The target was the protein-export chaperone SecB from Micavibrio aeruginosavorus.

Target sequence: MTDASTQSAPLDVRPMPLTIHAQYVKDVSFENPNAPHSLRPSADKPEIKVNVNMELNGLPENPGSPQMYEVSLRLRCASKRGDTTLFVAEIEYAAAVSAGEGVAQETMHPLMLIEVPRLIFPFARQILGDLTQQAGYPPLLIGPIDFQQLYIQRFAPDLQQKADEMARA

Starting minibinder sequence: SKLIKKVEKLSKKLRKKVIKKGKKKLKKAKNPEEKKKIIKETLRIIIEIMMTTVYIVFYIRQLQ

In silico complex, binder last:
């Protein structure tokens, strides 16, 4: 009696307005140019710079199936201590996705380039952690990324133009 | 789909209101950094309205 009565009901799982059909690595590169010297313990903390890019590409049509897109997330991480490069790592991680029924065309681009990167970023982050660990460093753990802010930053001119067109009456 | 059309119409109306408010704030802005913040905030709100609309329309379709 007490065992069943102490557990809450499962949360209601609702589908999202997108489907991920596949996730995959498209490209990986890693450079450890100053090993083994760069692996020495040091009191100086390394500086890590992270660059993030997102791309959206239409995929060839398949009759009887919804239009699919490839969303690509490229992460480039460079670690330096003073003038010494520790490592440079880059991953291109992607997903093949389709939008749910009735997604308006004007919302397709932000849906794909905000929500999909949010969903696939943890996998890309883990691969970078594994790569850096195998390279002899403490595993790199990239912090959370605000993909909505990056989308707005990347596409601000286009968004402003569309806003101006909408406001003209 | 009469309800969906109403939701989409409201979404456009709200986005127009946000744009007009943002332009009003831009006229009062005193320096380039303040203008940049106003533009970013305005676009952020527009994007949030668009994304919320996507989810609402999708869930309405699930009920039909």
């Amino acid at each position: 009696m007490t065992d069943a009565s102490t557990q809450s009901a499962p949360l209601d799982v609702r589908p999202m307005p997108l489907t991920i059909h596949a996730q995959y690595v498209k490209d990986v590169s890693f450079e450890n140019p100053n090993a083994p010297h760069s692996l020495r313990p040091s009191a100086d903390k390394p500086e890590i710079k992270v660059n993030v890019n997102m791309e959206l590409n239409g995929l060839p049509e398949n009759p009887g199936s919804p239009q699919m897109y490839e969303v690509s997330l490229r992460l480039r991480c460079a670690s330096k201590r003073g003038d010494t490069t520790l490592f440079v790592a880059e991953i291109e991680y992607a997903a093949a996705v389709s939008a749910g029924e009735g997604v308006a065309q004007e919302t397709m681009h932000p849906l794909m380039l905000i929500e999909v990167p949010r969903l696939i970023f943890p996998f890309a982050r883990q691969i970078l952690g594994d790569l850096t660990q195998q390279a002899g460093y403490p595993p790199l753990l990239i912090g959370p990324i605000d993909f909505q802010q990056l989308y707005i930053q990347r596409f601000a001119p286009d968004l402003q133009q569309k806003a101006d067109e909408m406001a003209r009456a | 789909s009469k309800l969906i059309k109403k939701v989409e119409k409201l979404s456009k109306k709200l986005r127009k209101k946000v744009i007009k408010k943002g332009k009003k704030k831009l006229k009062k802005a005193k320096n380039p950094e303040e203008k940049k913040k106003i533009i970013k905030e305005t676009l952020r709100i527009i994007i949030e309205i668009m994304m919320t609309t996507v989810y609402i329309v999708f869930y309405i379709r699930q009920l039909q």

Nothing was measured in a laboratory: every structure and outcome here was computed.

Round 1 combined L43K and F58M in the binder's second helix. The variant was predicted to be a far worse binder than the parent sequence, the best design so far, and was discarded. Leu43 had rested against the target's Ile152, Ala156 and Leu159, and Phe58 against its Pro15, Met16 and Pro17. The variant could not be placed reliably on the target. A charge in the first nonpolar patch or the loss of a ring from the second could have been responsible.

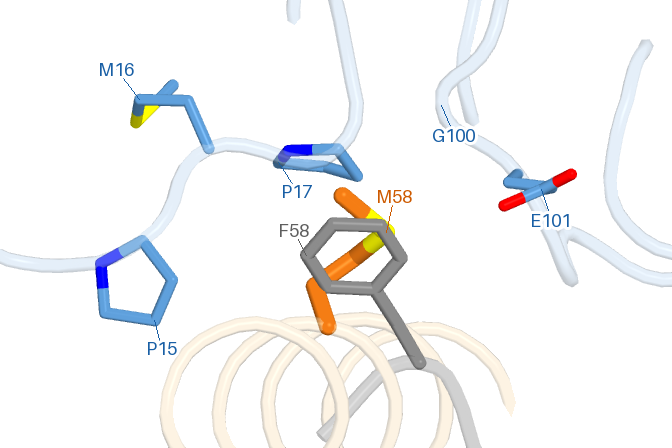
F58M beside the target's Pro15, Met16 and Pro17, with the old side chain gray, the new one orange and target residues blue. In every panel, a dashed line is a polar contact in that particular model; the text counts only contacts that most of the models share.

Round 2 tried I47V in the second helix. Following this replacement, the target was predicted to be bound about as well as before, and Ile47 stayed. Valine lost contact with the target's Tyr151 but still reached Gln148, Ile152 and Leu159, which apparently sufficed.

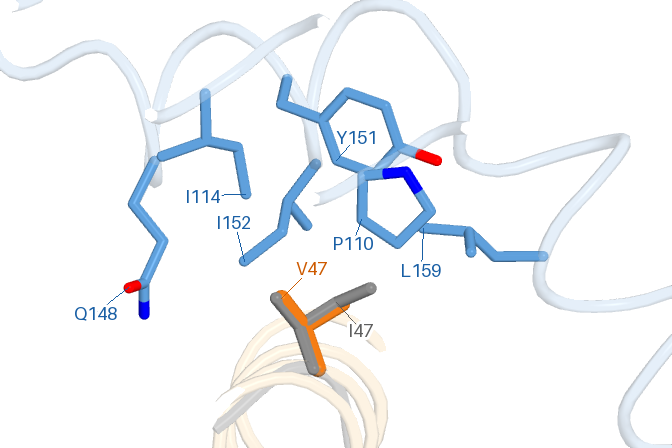
I47V among the target's Gln148, Tyr151, Ile152 and Leu159.

Round 3 made I19A in the first helix. It was expected to improve binding and entered the parent sequence. Ile19 had touched the target's Ala163 and Met166, whereas alanine touched Ala163 and Ala167. The binder's Lys16 moved from Met166 to Ala169, Lys20 reached Ala167 and Ile46 reached Met166, although Lys23 lost its salt bridge to Asp164. The smaller side chain probably let the target's C-terminal helix settle differently against the binder.

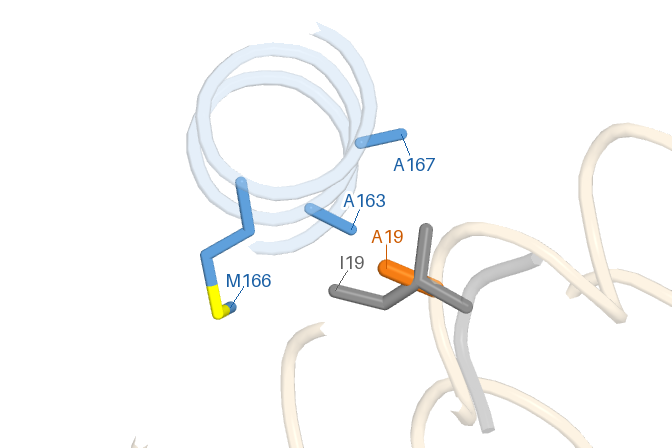
I19A facing the target's Ala163, Met166 and Ala167.

Round 4 introduced R61L near the end of the second helix. It appeared favorable to predicted binding and was kept. Arginine had lain against the target's Gly102, while leucine lay against Glu101, and the binder's Val57 and Met50 gained contacts with Gly102 and Glu106, respectively. Arginine had formed no salt bridge here, so a compact nonpolar group may have fitted this loop at little cost.

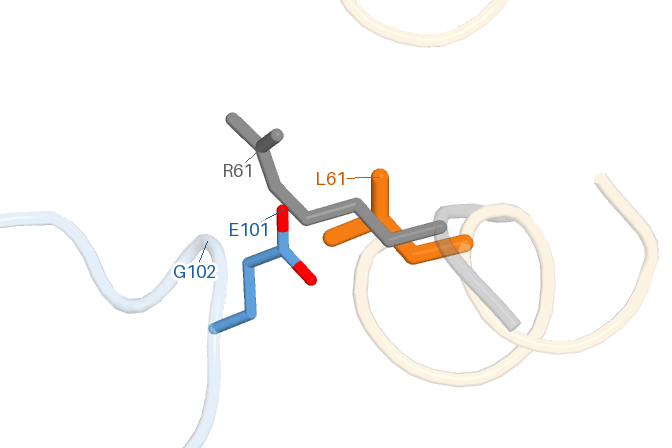
R61L beside the target's Glu101 and Gly102.

Round 5 paired K16F, in the first helix, with L43T. With both in place, the binder was modelled as holding the target far more loosely, and neither was kept. Phe16 touched the target's Ala167 but gave up lysine's hydrogen bond to the Ala169 backbone. Thr43 retained Ile152 and Leu159 but lost Ala156. Threonine is short, polar and less suited to a helix than leucine, although its effect could not be separated from that of Phe16.

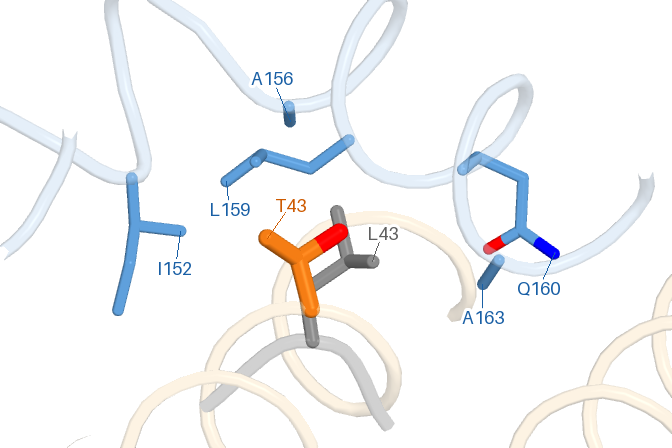
L43T near the target's Ile152, Ala156 and Leu159.

Round 6 tested F58Y. The computed change in binding was negligible, and the parent sequence stood. Tyrosine preserved phenylalanine's contacts with the target's Pro15, Met16, Pro17 and Gly100 and added a hydrogen bond to the Met16 backbone. Such a bond often gains little, because it replaces bonds to water.

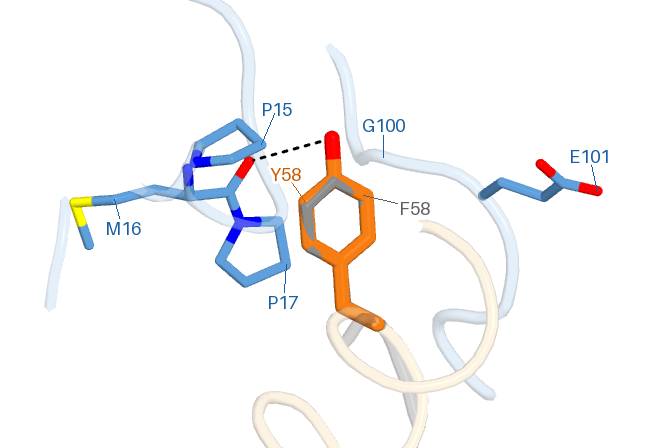
F58Y against the target's Pro15, Met16, Pro17 and Gly100.

Round 7 tested F58H. This variant was predicted to be about as good a binder as the parent sequence and was set aside. Histidine lost Gly100 but still covered the target's Pro15, Met16 and Pro17, forming hydrogen bonds to the backbone of the first two. The site seemed to accept polar and nonpolar rings alike.

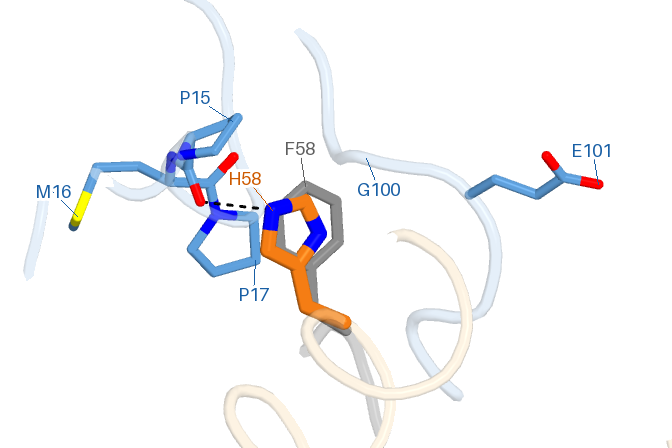
F58H against the target's Pro15, Met16 and Pro17.

Round 8 combined K20E, in the first helix, with L43I. Following these replacements, the target was predicted to be bound far worse, and both were dropped. Lys20 had touched the target's Ala167 and Leu43 its Ile152, Ala156 and Leu159, but the variant yielded no trustworthy arrangement. Glutamate reversed a charge near the target's acidic Asp164 and chain terminus, while isoleucine put a branch close to the helix backbone. Either might have disturbed the fit.

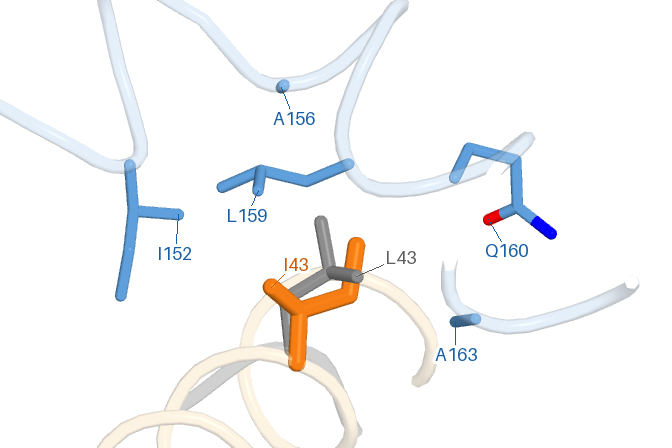
L43I near the target's Ile152, Ala156 and Leu159.

Round 9 made K23R in the first helix and K40M in the second. The pair was expected to improve binding and joined the parent sequence. Both lysines had only grazed the target. Met40 now lay against the target's Ile152 and Gln153, plausibly extending the nonpolar contact beside the binder's Leu43. Arg23 rested against the target's Arg168 despite their like charges, as the flat ends of arginines sometimes do. Neither replacement could be credited alone.

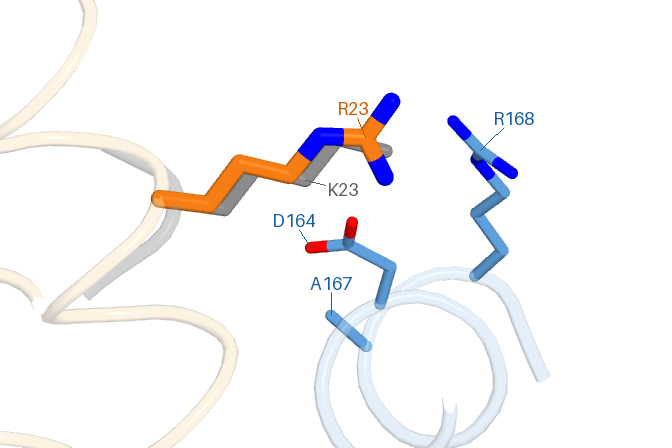
K23R near the target's Asp164, Ala167 and Arg168.

Round 10 tried A19G. It appeared unfavorable to predicted binding, so Ala19 remained. Alanine's methyl group had touched the target's Ala163 and Ala167, whereas glycine made no lasting contact, and the binder's Arg23 lost Arg168. Since alanine had also outperformed isoleucine, the position seemed to suit a small side chain that still supplied some packing and supported the helix.

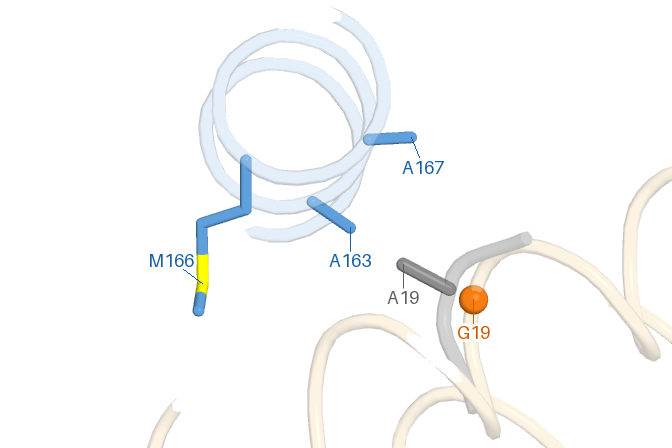
A19G facing the target's Ala163 and Ala167.

Round 11 introduced K16D. With it in place, the binder was modelled as holding the target far more loosely, and lysine was retained. Lys16 had packed against the target's Met166 and donated a hydrogen bond to the Ala169 backbone, but aspartate only brushed Met166. The binder's Arg15, Ala19 and Arg23 also lost contacts with the target's C-terminal helix. A short acidic side chain probably lacked reach and may have been repelled by the carboxylate ending the target chain.

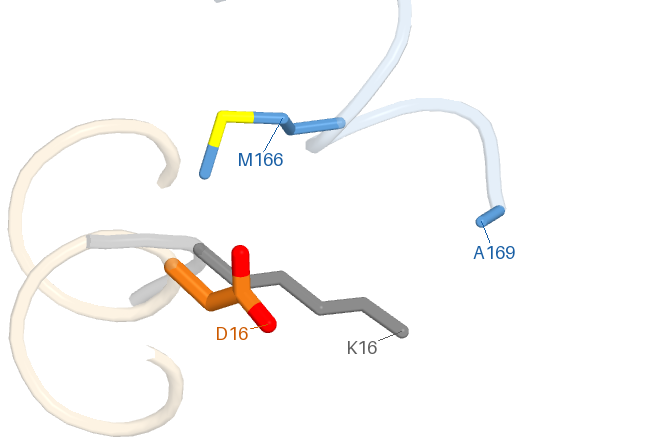
K16D beside the target's Met166 and Ala169.

Round 12 combined V54T, Y55F and F58Y in the second helix. The computed change in binding was negligible, and none was carried forward. Thr54 kept valine's contacts with the target's Pro17 and Thr107 and added Val103. Phe55 still touched Met16 and Pro17 but could not form tyrosine's hydrogen bond to Glu115, while Tyr58 packed as phenylalanine had. Preserving shape apparently mattered more than the placement of hydroxyl groups, although opposing effects could have cancelled.

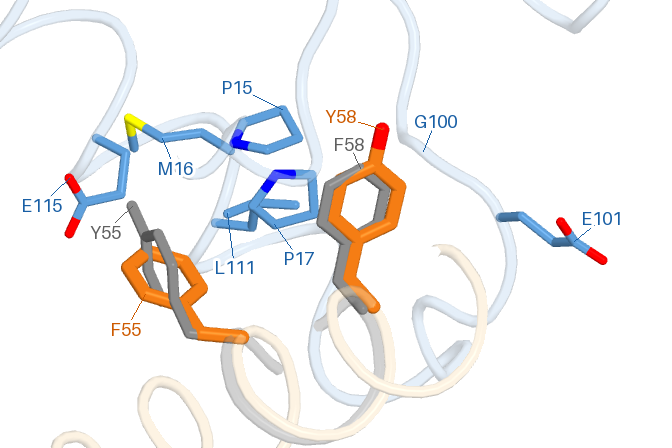
F58Y and Y55F near the target's Pro15, Met16, Pro17 and Glu115.

Round 13 made E48D, V54T and F58H, all in the second helix. The variant was predicted to be a better binder and became the parent sequence. Glu48 had scarcely reached the target's Gln148, but the shorter Asp48 formed a hydrogen bond with it. Nearby, the binder's Arg44 left Ile152 and gained a salt bridge to Asp146 and a backbone hydrogen bond with Gln148. Thr54 again added Val103, and His58 kept the ring contacts while bonding to the backbone of Met16 and Glu101. V54T and F58H had each appeared in neutral variants, which hinted at a role for Asp48 or for the combination, but E48D was never tested alone.

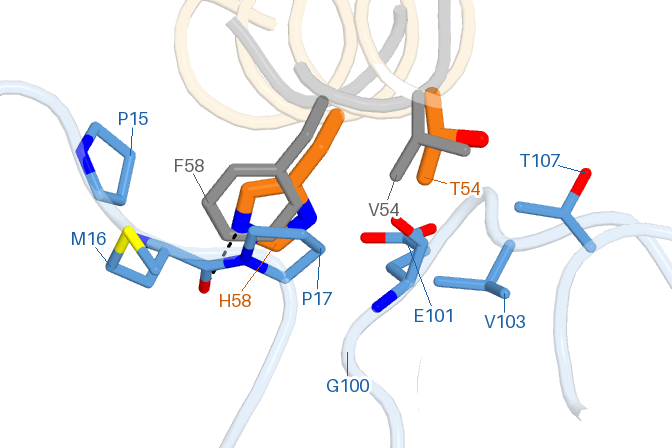
F58H and V54T among the target's Pro15, Met16, Pro17, Glu101, Val103 and Thr107.

Round 14 paired K16F with I39S, in the second helix. Following these replacements, the target was predicted to be bound about as well as before, and neither was adopted. Phe16 lost the hydrogen bond to the target's Ala169 but packed against it and Met166, and the binder's Lys20 took over bonding to that backbone. Ser39 exchanged isoleucine's packing on Gln160 for a hydrogen bond. This tolerance of Phe16 cast suspicion on L43T in round 5, although the parent sequence had since changed.

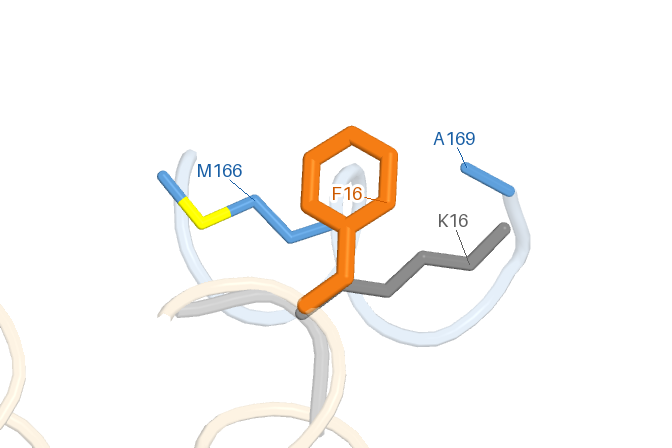
K16F beside the target's Met166 and Ala169.

Round 15 combined A19V and L43H. They were expected to leave binding essentially as it was and were not kept. Val19 held the target's Ala163 but traded Ala167 for Met166, recalling the original isoleucine, and the binder's Lys16 and Lys20 lost interactions with the target's tail. His43 retained leucine's contacts with Ile152 and Leu159, added Ala156, Pro157 and Lys162, and formed a hydrogen bond to the Pro157 backbone. Position 43 therefore did not strictly require leucine. Histidine, like leucine, branches one carbon farther out than threonine or isoleucine, which may have helped it fit.

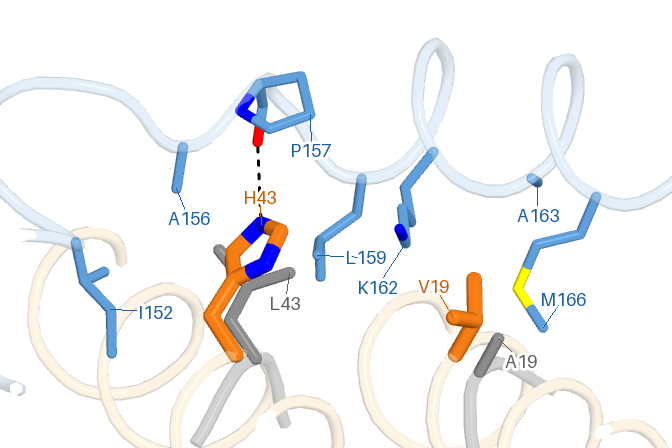
L43H and A19V along the target's Ile152, Pro157, Leu159, Ala163 and Met166.

Round 16 made K20V and, in the second helix, Y59R. The pair appeared inconsequential for predicted binding and was set aside. Valine touched the target's Ala167 as lysine had, suggesting that a positive charge was dispensable there. Arg59 replaced tyrosine's packing on the target's Arg14 with a close approach of like charges. The contacts did not explain why this brought no evident penalty.

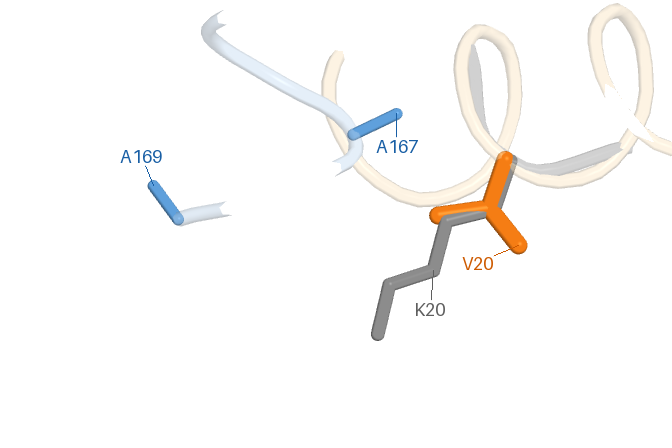
K20V near the target's Ala167 and Ala169.

Round 17 tried R44I. With it in place, the binder was modelled as holding the target more loosely, so Arg44 stayed. Isoleucine kept the backbone hydrogen bond with the target's Gln148 and touched Ile152, but lost the salt bridge to Asp146 and the side-chain interactions with Gln148. The binder's Ile47 also lost Tyr151. Nonpolar packing apparently could not make up for these losses.

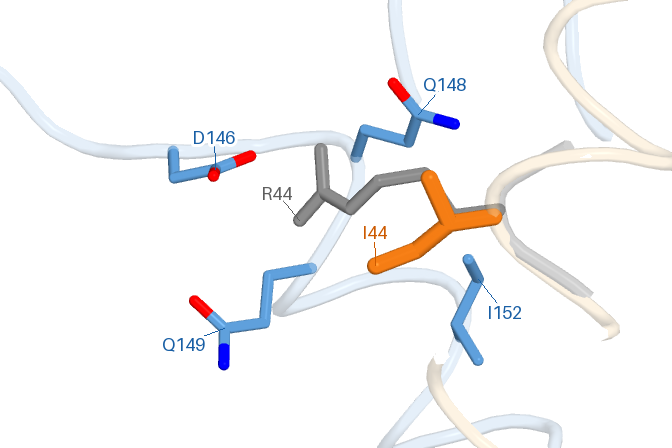
R44I near the target's Asp146, Gln148 and Ile152.

The best design came from round 13 and carried I19A, K23R, K40M, E48D, V54T, F58H and R61L. It was predicted to bind far better than the starting design, with a confidently modelled interface.

Final sequence: SKLIKKVEKLSKKLRKKVAKKGRKKLKKAKNPEEKKKIIMETLRIIIDIMMTTTYIVHYILQLQ

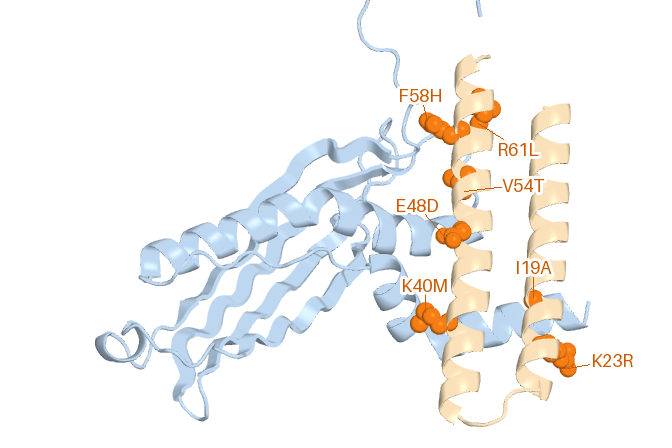
The final complex, with the target pale blue, the binder pale orange and side chains that differ from the start as orange spheres.

The predictions favored a largely nonpolar face on the binder's second helix. Met40, Leu43 and Ile47 gathered around the target's Ile152, while Met50 and Met51, which were never varied, covered the region of Thr107, Pro110 and Leu111. Position 43 suited leucine or, in one pairing, histidine. Lysine, threonine and isoleucine there each accompanied a large predicted loss, though always alongside another replacement. At the polar edge, the predictions favored arginine at 44 facing the target's Asp146, and the best design had aspartate at 48 bonded to Gln148.

Against the target's loops around Pro17 and Glu101, the predictions supported valine or threonine at binder position 54, aromatic rings at 55 and 58, and leucine over arginine at 61. Against its C-terminal helix, they favored alanine at 19 over both isoleucine and glycine, and a side chain at 16 long enough to reach Met166 or Ala169. They argued against aspartate at 16 and, less certainly, glutamate at 20.